# Editing a minibinder against a DUF4166 domain-containing protein

The target is a DUF4166 domain-containing protein, or possibly one domain of it. Its site spans helices, strands and loops, and combines aromatic and aliphatic side chains with several charged ones, mostly lysines and arginines.

Target sequence: MANMYERLLGDSYKKLHPKLQKRYEITEENSFIGEGKMDEIYGGSFFVKLILKIASRFRMFFSERGKKVPFVIHNTAGLDKDGIEIVRWNRTFYFHDKERYFNAVMQLDEENNEIVDYFGEPHLLVSTLNFHIDELGAMHISSKKQWFYMFGRKIPLPKLLYGEAKIVESYDEELQCFRIHVQVRNPLIGSLFSYKGTFVERK

Starting binder, 75 residues in four helices: SIFLFMGALKQLVKFTARSGGDPEKFVELLKAEKDPTAKEHLRYFFKLAIDAVEGDDEEDNAEARAVYRRMFGDQ

Co-folded model of the target and the binder:
């Protein structure tokens, strides 16, 4: 059965590096667990970090920064309470004395051929996502439109309050690992939150 | 309420952009601000953020409290 990302990307899915094709094959029968380290978690001014401290209560951002931070990513497919197909993206960062999270749920909007990303627990932000594959077979994900999500409704979010995300995931043949770089920026105040590092599949 | 939170967030983003993220410039801009609603929105946000960091990284907590005191006096 075709996974959500294969249905989104169609024939372009085959342009992904083979390790990424396997990695993105998330179905009810096939989950993915990756383990590794973020070489660096960085970005955000003092005031940005205050915003992110509030957001960390919803498991969607955090203010902690650091180097060589242990990391686990867990992707599972299933149905939400309304029977809608979802893919969960549970990312856990292990700081010295605490855990932090960067959690979301993705749904495919087949009518518009786009993925809708629900961020936080409970969901607080919703974004539409653009997926594209580069010449080296890496996955590029970027946010487009964003809303607050409250009471089951999308509430307009002024563009000045956007957290614009850009994500690149690739496979490093020399190191035999996945590489990830996530950057989140606001149009006015710049960098909010960024991380980059590596991980391998946990068997 | 969501409207109070969004208003506070808008003010924080505006002041952060105008200050370039510099706490000293931020404090100057806040003290010069004549709109009492903007000041109250920022006070609400900082109070919320301070409460959210309770029990977290002591270094970050101390700096946040110090900036709050400079802007609004005693907590």
């Amino acid at each position: 059965m075709a996974n959500m990302y294969e249905r989104l990307l169609g024939d372009s899915y085959k342009k992904l590096h083979p390790k990424l094709q396997k990695r993105y094959e998330i179905t009810e029968e096939n989950s993915f667990i990756g383990e590794g380290k973020m070489d660096e978690i960085y970005g955000g001014s003092f005031f940005v970090k205050l915003i992110l401290k509030i957001a960390s209560r919803f498991r969607m951002f955090f203010s902690e920064r650091g180097k060589k931070v242990p990391f686990v990513i867990h992707n599972t497919a299933g149905l939400d309470k309304d029977g809608i197909e979802i893919v969960r993206w549970n990312r856990t960062f292990y700081f010295h004395d605490k855990e932090r999270y960067f959690n979301a749920v993705m749904q495919l909007d087949e009518e518009n051929n786009e993925i809708v990303d629900y961020f936080g627990e409970p969901h607080l932000l919703v974004s539409t996502l653009n997926f594209h594959i580069d010449e080296l077979g890496a996955m590029h994900i970027s946010s487009k439109k964003q809303w607050f999500y409250m009471f089951g409704r999308k509430i307009p979010l002024p563009k000045l309050l956007y957290g614009e995300a850009k994500i690149v995931e690739s496979y490093d043949e020399e190191l035999q690992c996945f590489r990830i770089h996530v950057q989140v920026r606001n149009p006015l105040i710049g960098s909010l939150f960024s991380y980059k590092g590596t991980f391998v599949e946990r068997k | 309420s969501i409207f109070l939170f969004m208003g506070a967030l808008k003010q924080l983003v505006k002041f952060t952009a105008r200050s370039g993220g510099d706490p000293e410039k931020f404090v100057e801009l806040l003290k010069a601000e004549k709109d009492p609603t903007a000041k109250e929105h920022l006070r609400y946000f900082f109070k919320l953020a301070i409460d959210a960091v309770e029990g977290d990284d002591e270094e970050d907590n101390a700096e946040a409290r110090a900036v709050y005191r400079r802007m609004f006096g005693d907590q």

All structures and binding outcomes here are predictions, with no measured affinities behind them. Each mutant is made from the best design so far, the incumbent, and compared with it.

## G21→W + V53→E

Binder G21, in a loop, grazes target S45 and F47, while V53 in helix 3 rests against target K53. What happens with tryptophan and glutamate in their places?

Predicted affinity decreases sharply, and both edits are dropped. The mutant cannot be placed reliably on the target. Tryptophan may crowd the interface or strain the loop, but its effect cannot be separated from glutamate's.

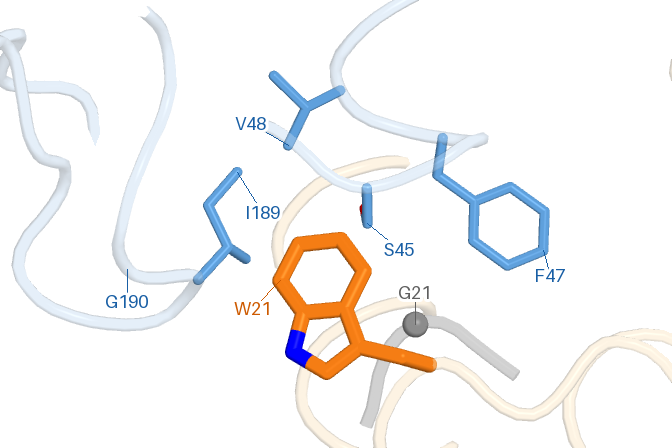
G21→W near target S45, F47 and I189, with the old residue gray, the new one orange and target residues blue. These views use one predicted model apiece and draw its polar contacts as dashes; the text goes by what most predictions agree on, which may be fewer bonds.

## E24→D

Binder E24, in helix 2, makes no lasting contact with the target. Does a shorter acid matter?

The modelled interaction is about as strong as before, so E24 stays. Aspartate does not engage the target either. A backbone hydrogen bond between binder D51 and target R57 disappears, apparently at little cost.

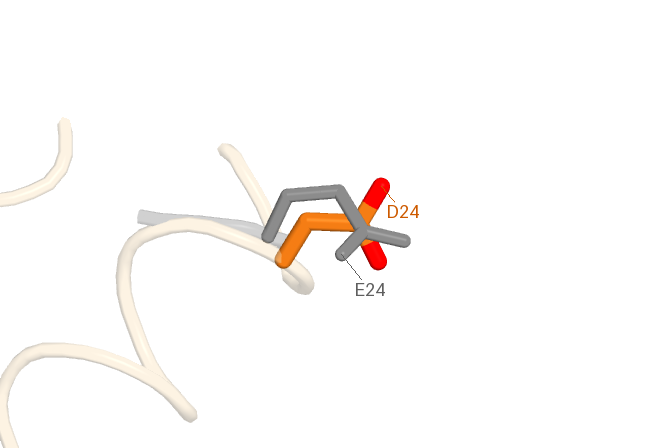
E24→D, with no target residue near enough to show.

## V13→Y

In helix 1, binder V13 lies against target L161 and L188. How does tyrosine fare there?

It is expected to reduce affinity greatly, and valine stays. No dependable binding arrangement emerges. The space between these leucines probably cannot hold a large ring with a polar tip.

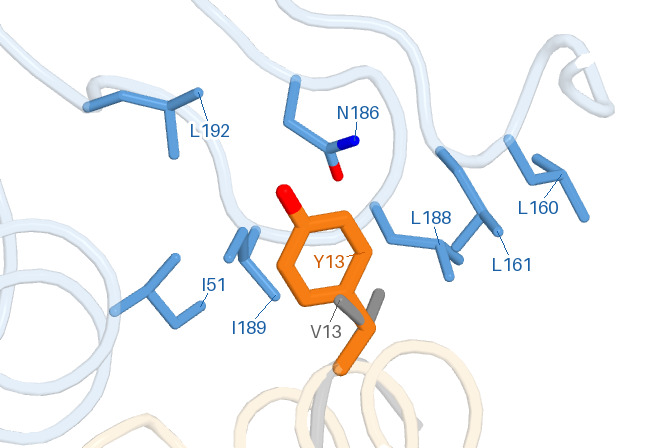
V13→Y among target L160, L161, L188 and I189.

## V53→S

Binder V53 leans on target K53. What follows from a small, polar serine?

Predicted affinity increases, and this mutant becomes the incumbent. Serine only brushes target K53, binder V13 gains contact with target I189, and binder D51 loses its backbone hydrogen bond to target R57. A smaller side chain may let the helices settle more comfortably.

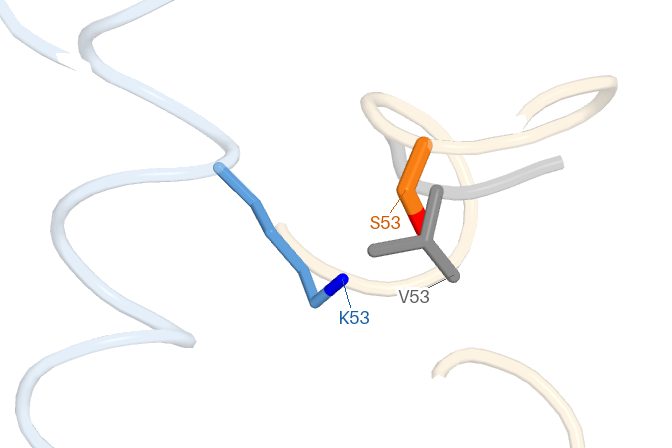
V53→S beside target K53.

## D56→E

Binder loop residue D56 forms a salt bridge with target R100 but sits near the like-charged target E64. Does a longer acid change the balance?

Predicted affinity is essentially unchanged, and D56 is retained. Glutamate keeps the bridge and avoids the close approach to target E64, so that repulsion seems to cost little.

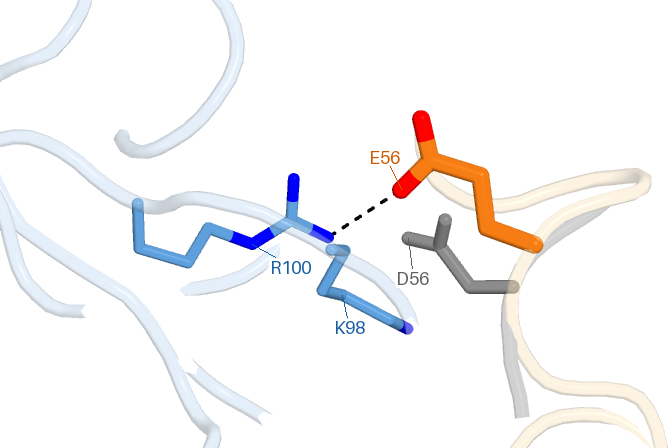
D56→E near target K98 and R100.

## L12→A

Binder L12, in helix 1, contacts target F47 and I51. What does trimming it to alanine do?

The mutant is about level by the score, and the incumbent stands. Alanine loses both contacts, while binder I2 picks up target I155. That gain may compensate, or the leucine may contribute little.

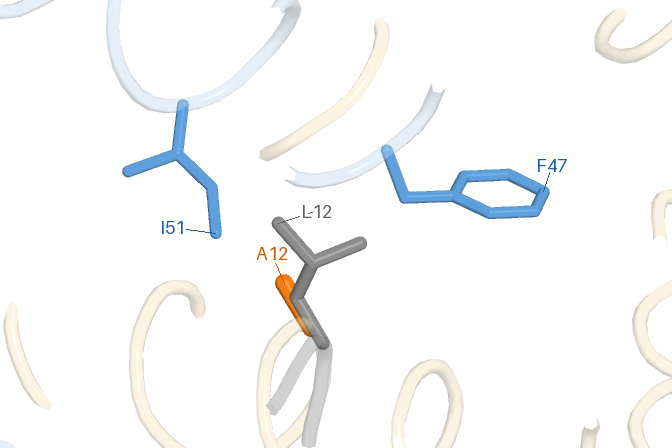
L12→A with target F47 and I51.

## F26→I

From helix 2, binder F26 meets target F47. How does isoleucine compare?

The modelled interaction gets weaker, so F26 stays. Isoleucine still reaches target F47, but binder T16 loses that contact, binder V67 gains it, and binder P23 picks up target F46. The aromatic ring probably fits better and helps position the surrounding helices.

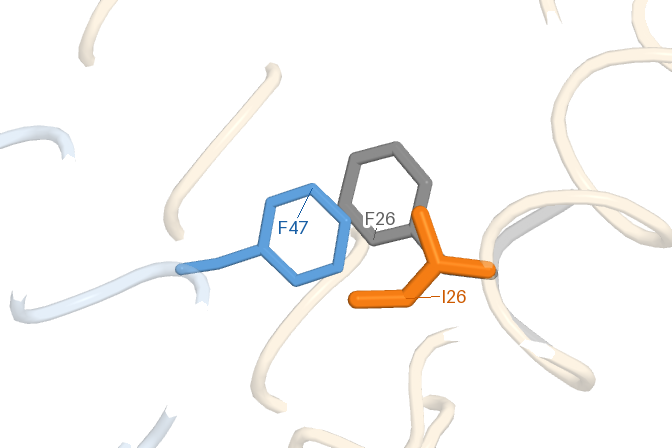
F26→I beside target F47.

## D51→E

Binder D51, in helix 3, now only skims target R57. Does glutamate's extra reach make a difference?

No real change in affinity is expected, and the edit is set aside. Glutamate's contact with the arginine is just as marginal, suggesting that length alone cannot create a salt bridge here.

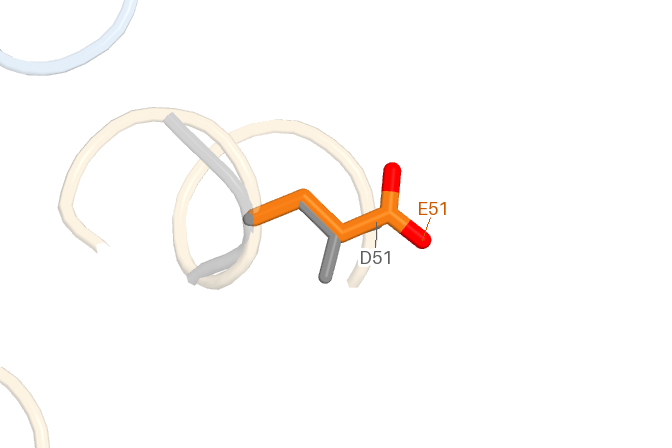
D51→E, with no target residue close enough to draw.

## F45→N

Binder F45, in helix 3, sits against target L50, I51 and I54. What is the effect of asparagine?

The mutant is far inferior by the score and is discarded. It has no reliable placement on the target. A small polar amide is presumably a poor cover for these three nonpolar side chains.

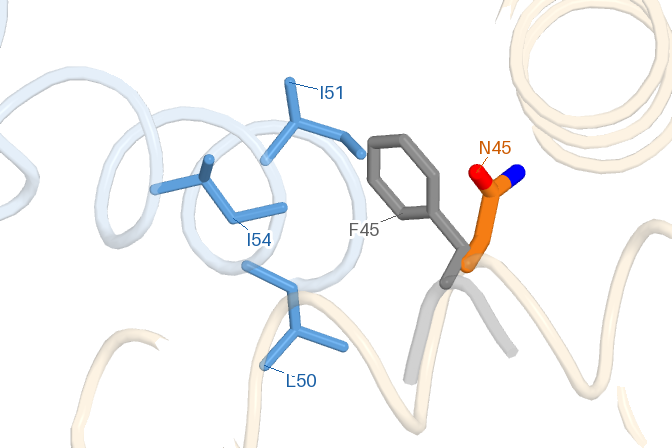
F45→N facing target L50, I51 and I54.

## S53→Q

Binder S53 makes only light contact with target K53. What if it grows into glutamine?

Predicted affinity decreases, and serine remains. Glutamine presses against the lysine, as valine did. Both trail serine despite their different polarity, which suggests that small size is what counts here.

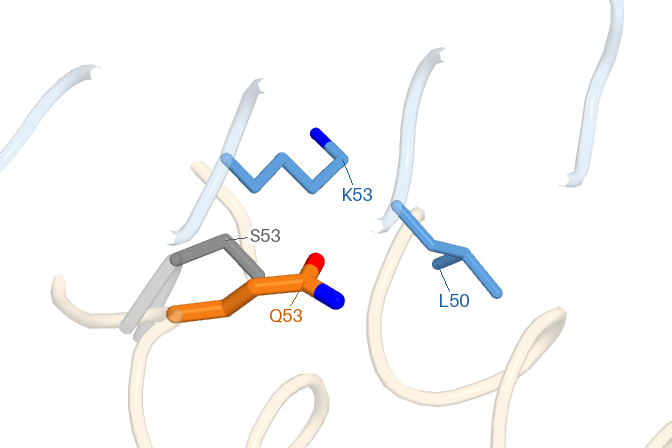
S53→Q near target L50 and K53.

## K10→A + V13→I

In helix 1, binder K10 grazes target L161, and V13 contacts target L161, L188 and I189. What do alanine and isoleucine do together?

The pair is expected to enhance affinity, and both edits enter the incumbent. Binder A10 brushes target L160 and L161, I13 keeps valine's partners, and binder I2 gains target I155. Isoleucine may fill the space better without tyrosine's bulk, and alanine may suit the helix and its nonpolar neighbours. Neither edit can be credited alone.

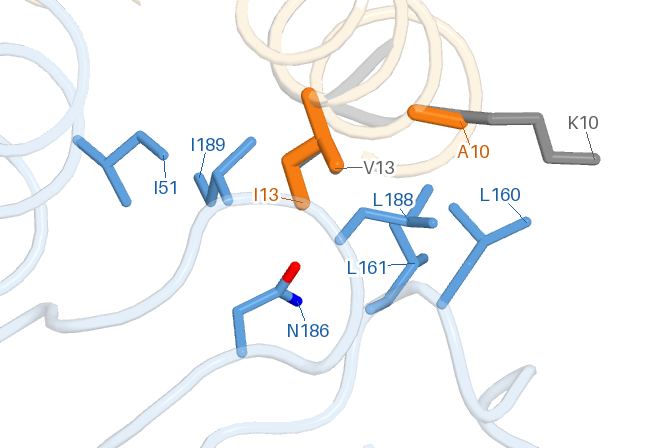
K10→A + V13→I near target L160, L161, L188 and I189.

## F26→P + F46→H

Binder F26 touches target F47, and the binder's own F46, in helix 3, touches target F47 and L50. How do proline and histidine perform?

The modelled interaction gets much weaker, and neither edit is kept. No trustworthy complex results. Proline could disrupt helix 2, and histidine brings polarity to a hydrophobic contact, so either or both may be responsible.

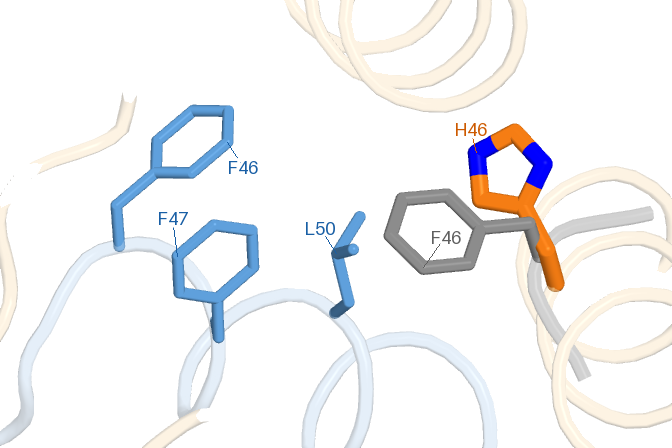
Binder F46→H with target F46, F47 and L50.

## E63→M

Binder E63, in helix 4, lies along target F46. What comes of offering that ring a methionine?

Predicted affinity holds roughly steady, so E63 stays. Methionine makes the same contact, and glutamate's carbon chain may already supply the surface that the ring can use.

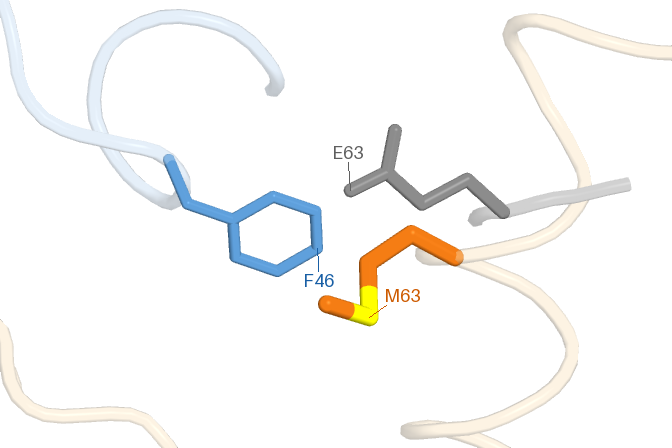
E63→M beside target F46.

## I13→V + F26→S

Binder I13 nestles against target L161, L188 and I189, and binder F26 against target F47. What happens when both shrink?

A large decrease in affinity is predicted, and the incumbent stands. Valine keeps those partners and adds target L160, and serine still touches target F47. However, binder F5, P23 and F45 lose target I54, F47 and L50, respectively. Losing the ring is the likelier main cause, given F26→I and valine's presence in earlier incumbents, but this mutant does not isolate it.

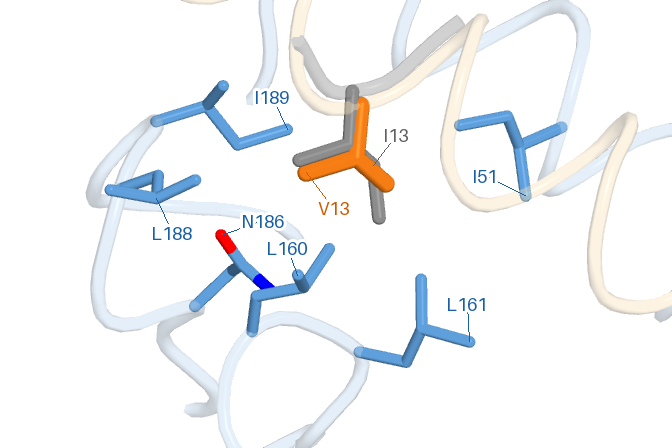
I13→V among target L160, L161, L188 and I189.

## D60→L

Binder D60, in helix 4, has only glancing contact with target K53 and K98. What does exchanging its charge for leucine do?

The modelled interaction gets much stronger, making this mutant the incumbent. Leucine settles against target F46, K49, L50 and K53. Binder A52 gains contact with target K53, and binder D56 adds a salt bridge to that lysine and a backbone hydrogen bond to target K98. Binder F5 loses target I54. Leucine probably buries a hydrophobic patch that includes the lysines' carbon chains, so a lysine-lined surface need not call for an acid.

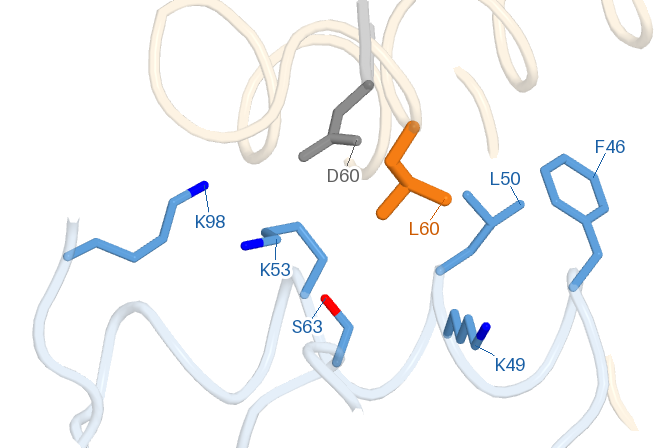
D60→L with target F46, K49, L50 and K53.

## K10→A + V13→I + V53→S + D60→L

The best design overall carries these four edits. It is far superior to the start by the score, and its interface is predicted with confidence.

Final sequence: SIFLFMGALAQLIKFTARSGGDPEKFVELLKAEKDPTAKEHLRYFFKLAIDASEGDDEELNAEARAVYRRMFGDQ

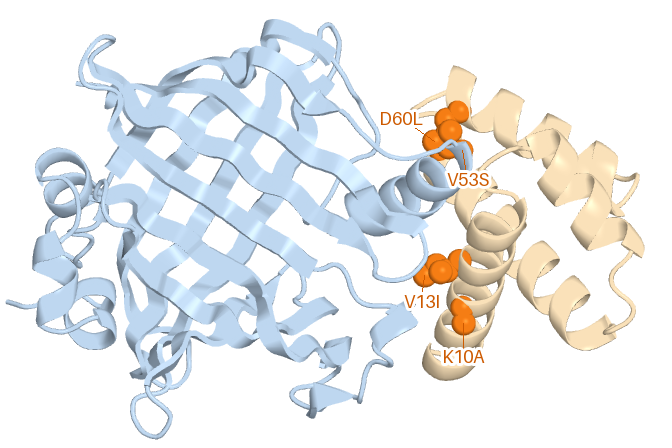
The final complex, with the target pale blue, the binder pale orange and side chains that differ from the start as orange spheres.

The predictions favor a broad, closely fitted hydrophobic face. Binder F45 covers target L50, I51 and I54, while binder F26 and F46 meet target F47. Position 13 suits a medium branched side chain against target L161, L188 and I189, with I13 alongside A10 the best combination tried. Leucine at 60 covers the patch around target F46 and L50. Beside target K53, binder position 53 does best with a small serine, and either acid at 56 pairs with target R100.

The predictions disfavor tyrosine at binder position 13, asparagine at 45, larger residues at 53 and loss of the ring at 26. The edits tried at 12, 24, 51, 56 and 63 leave predicted affinity about where it was.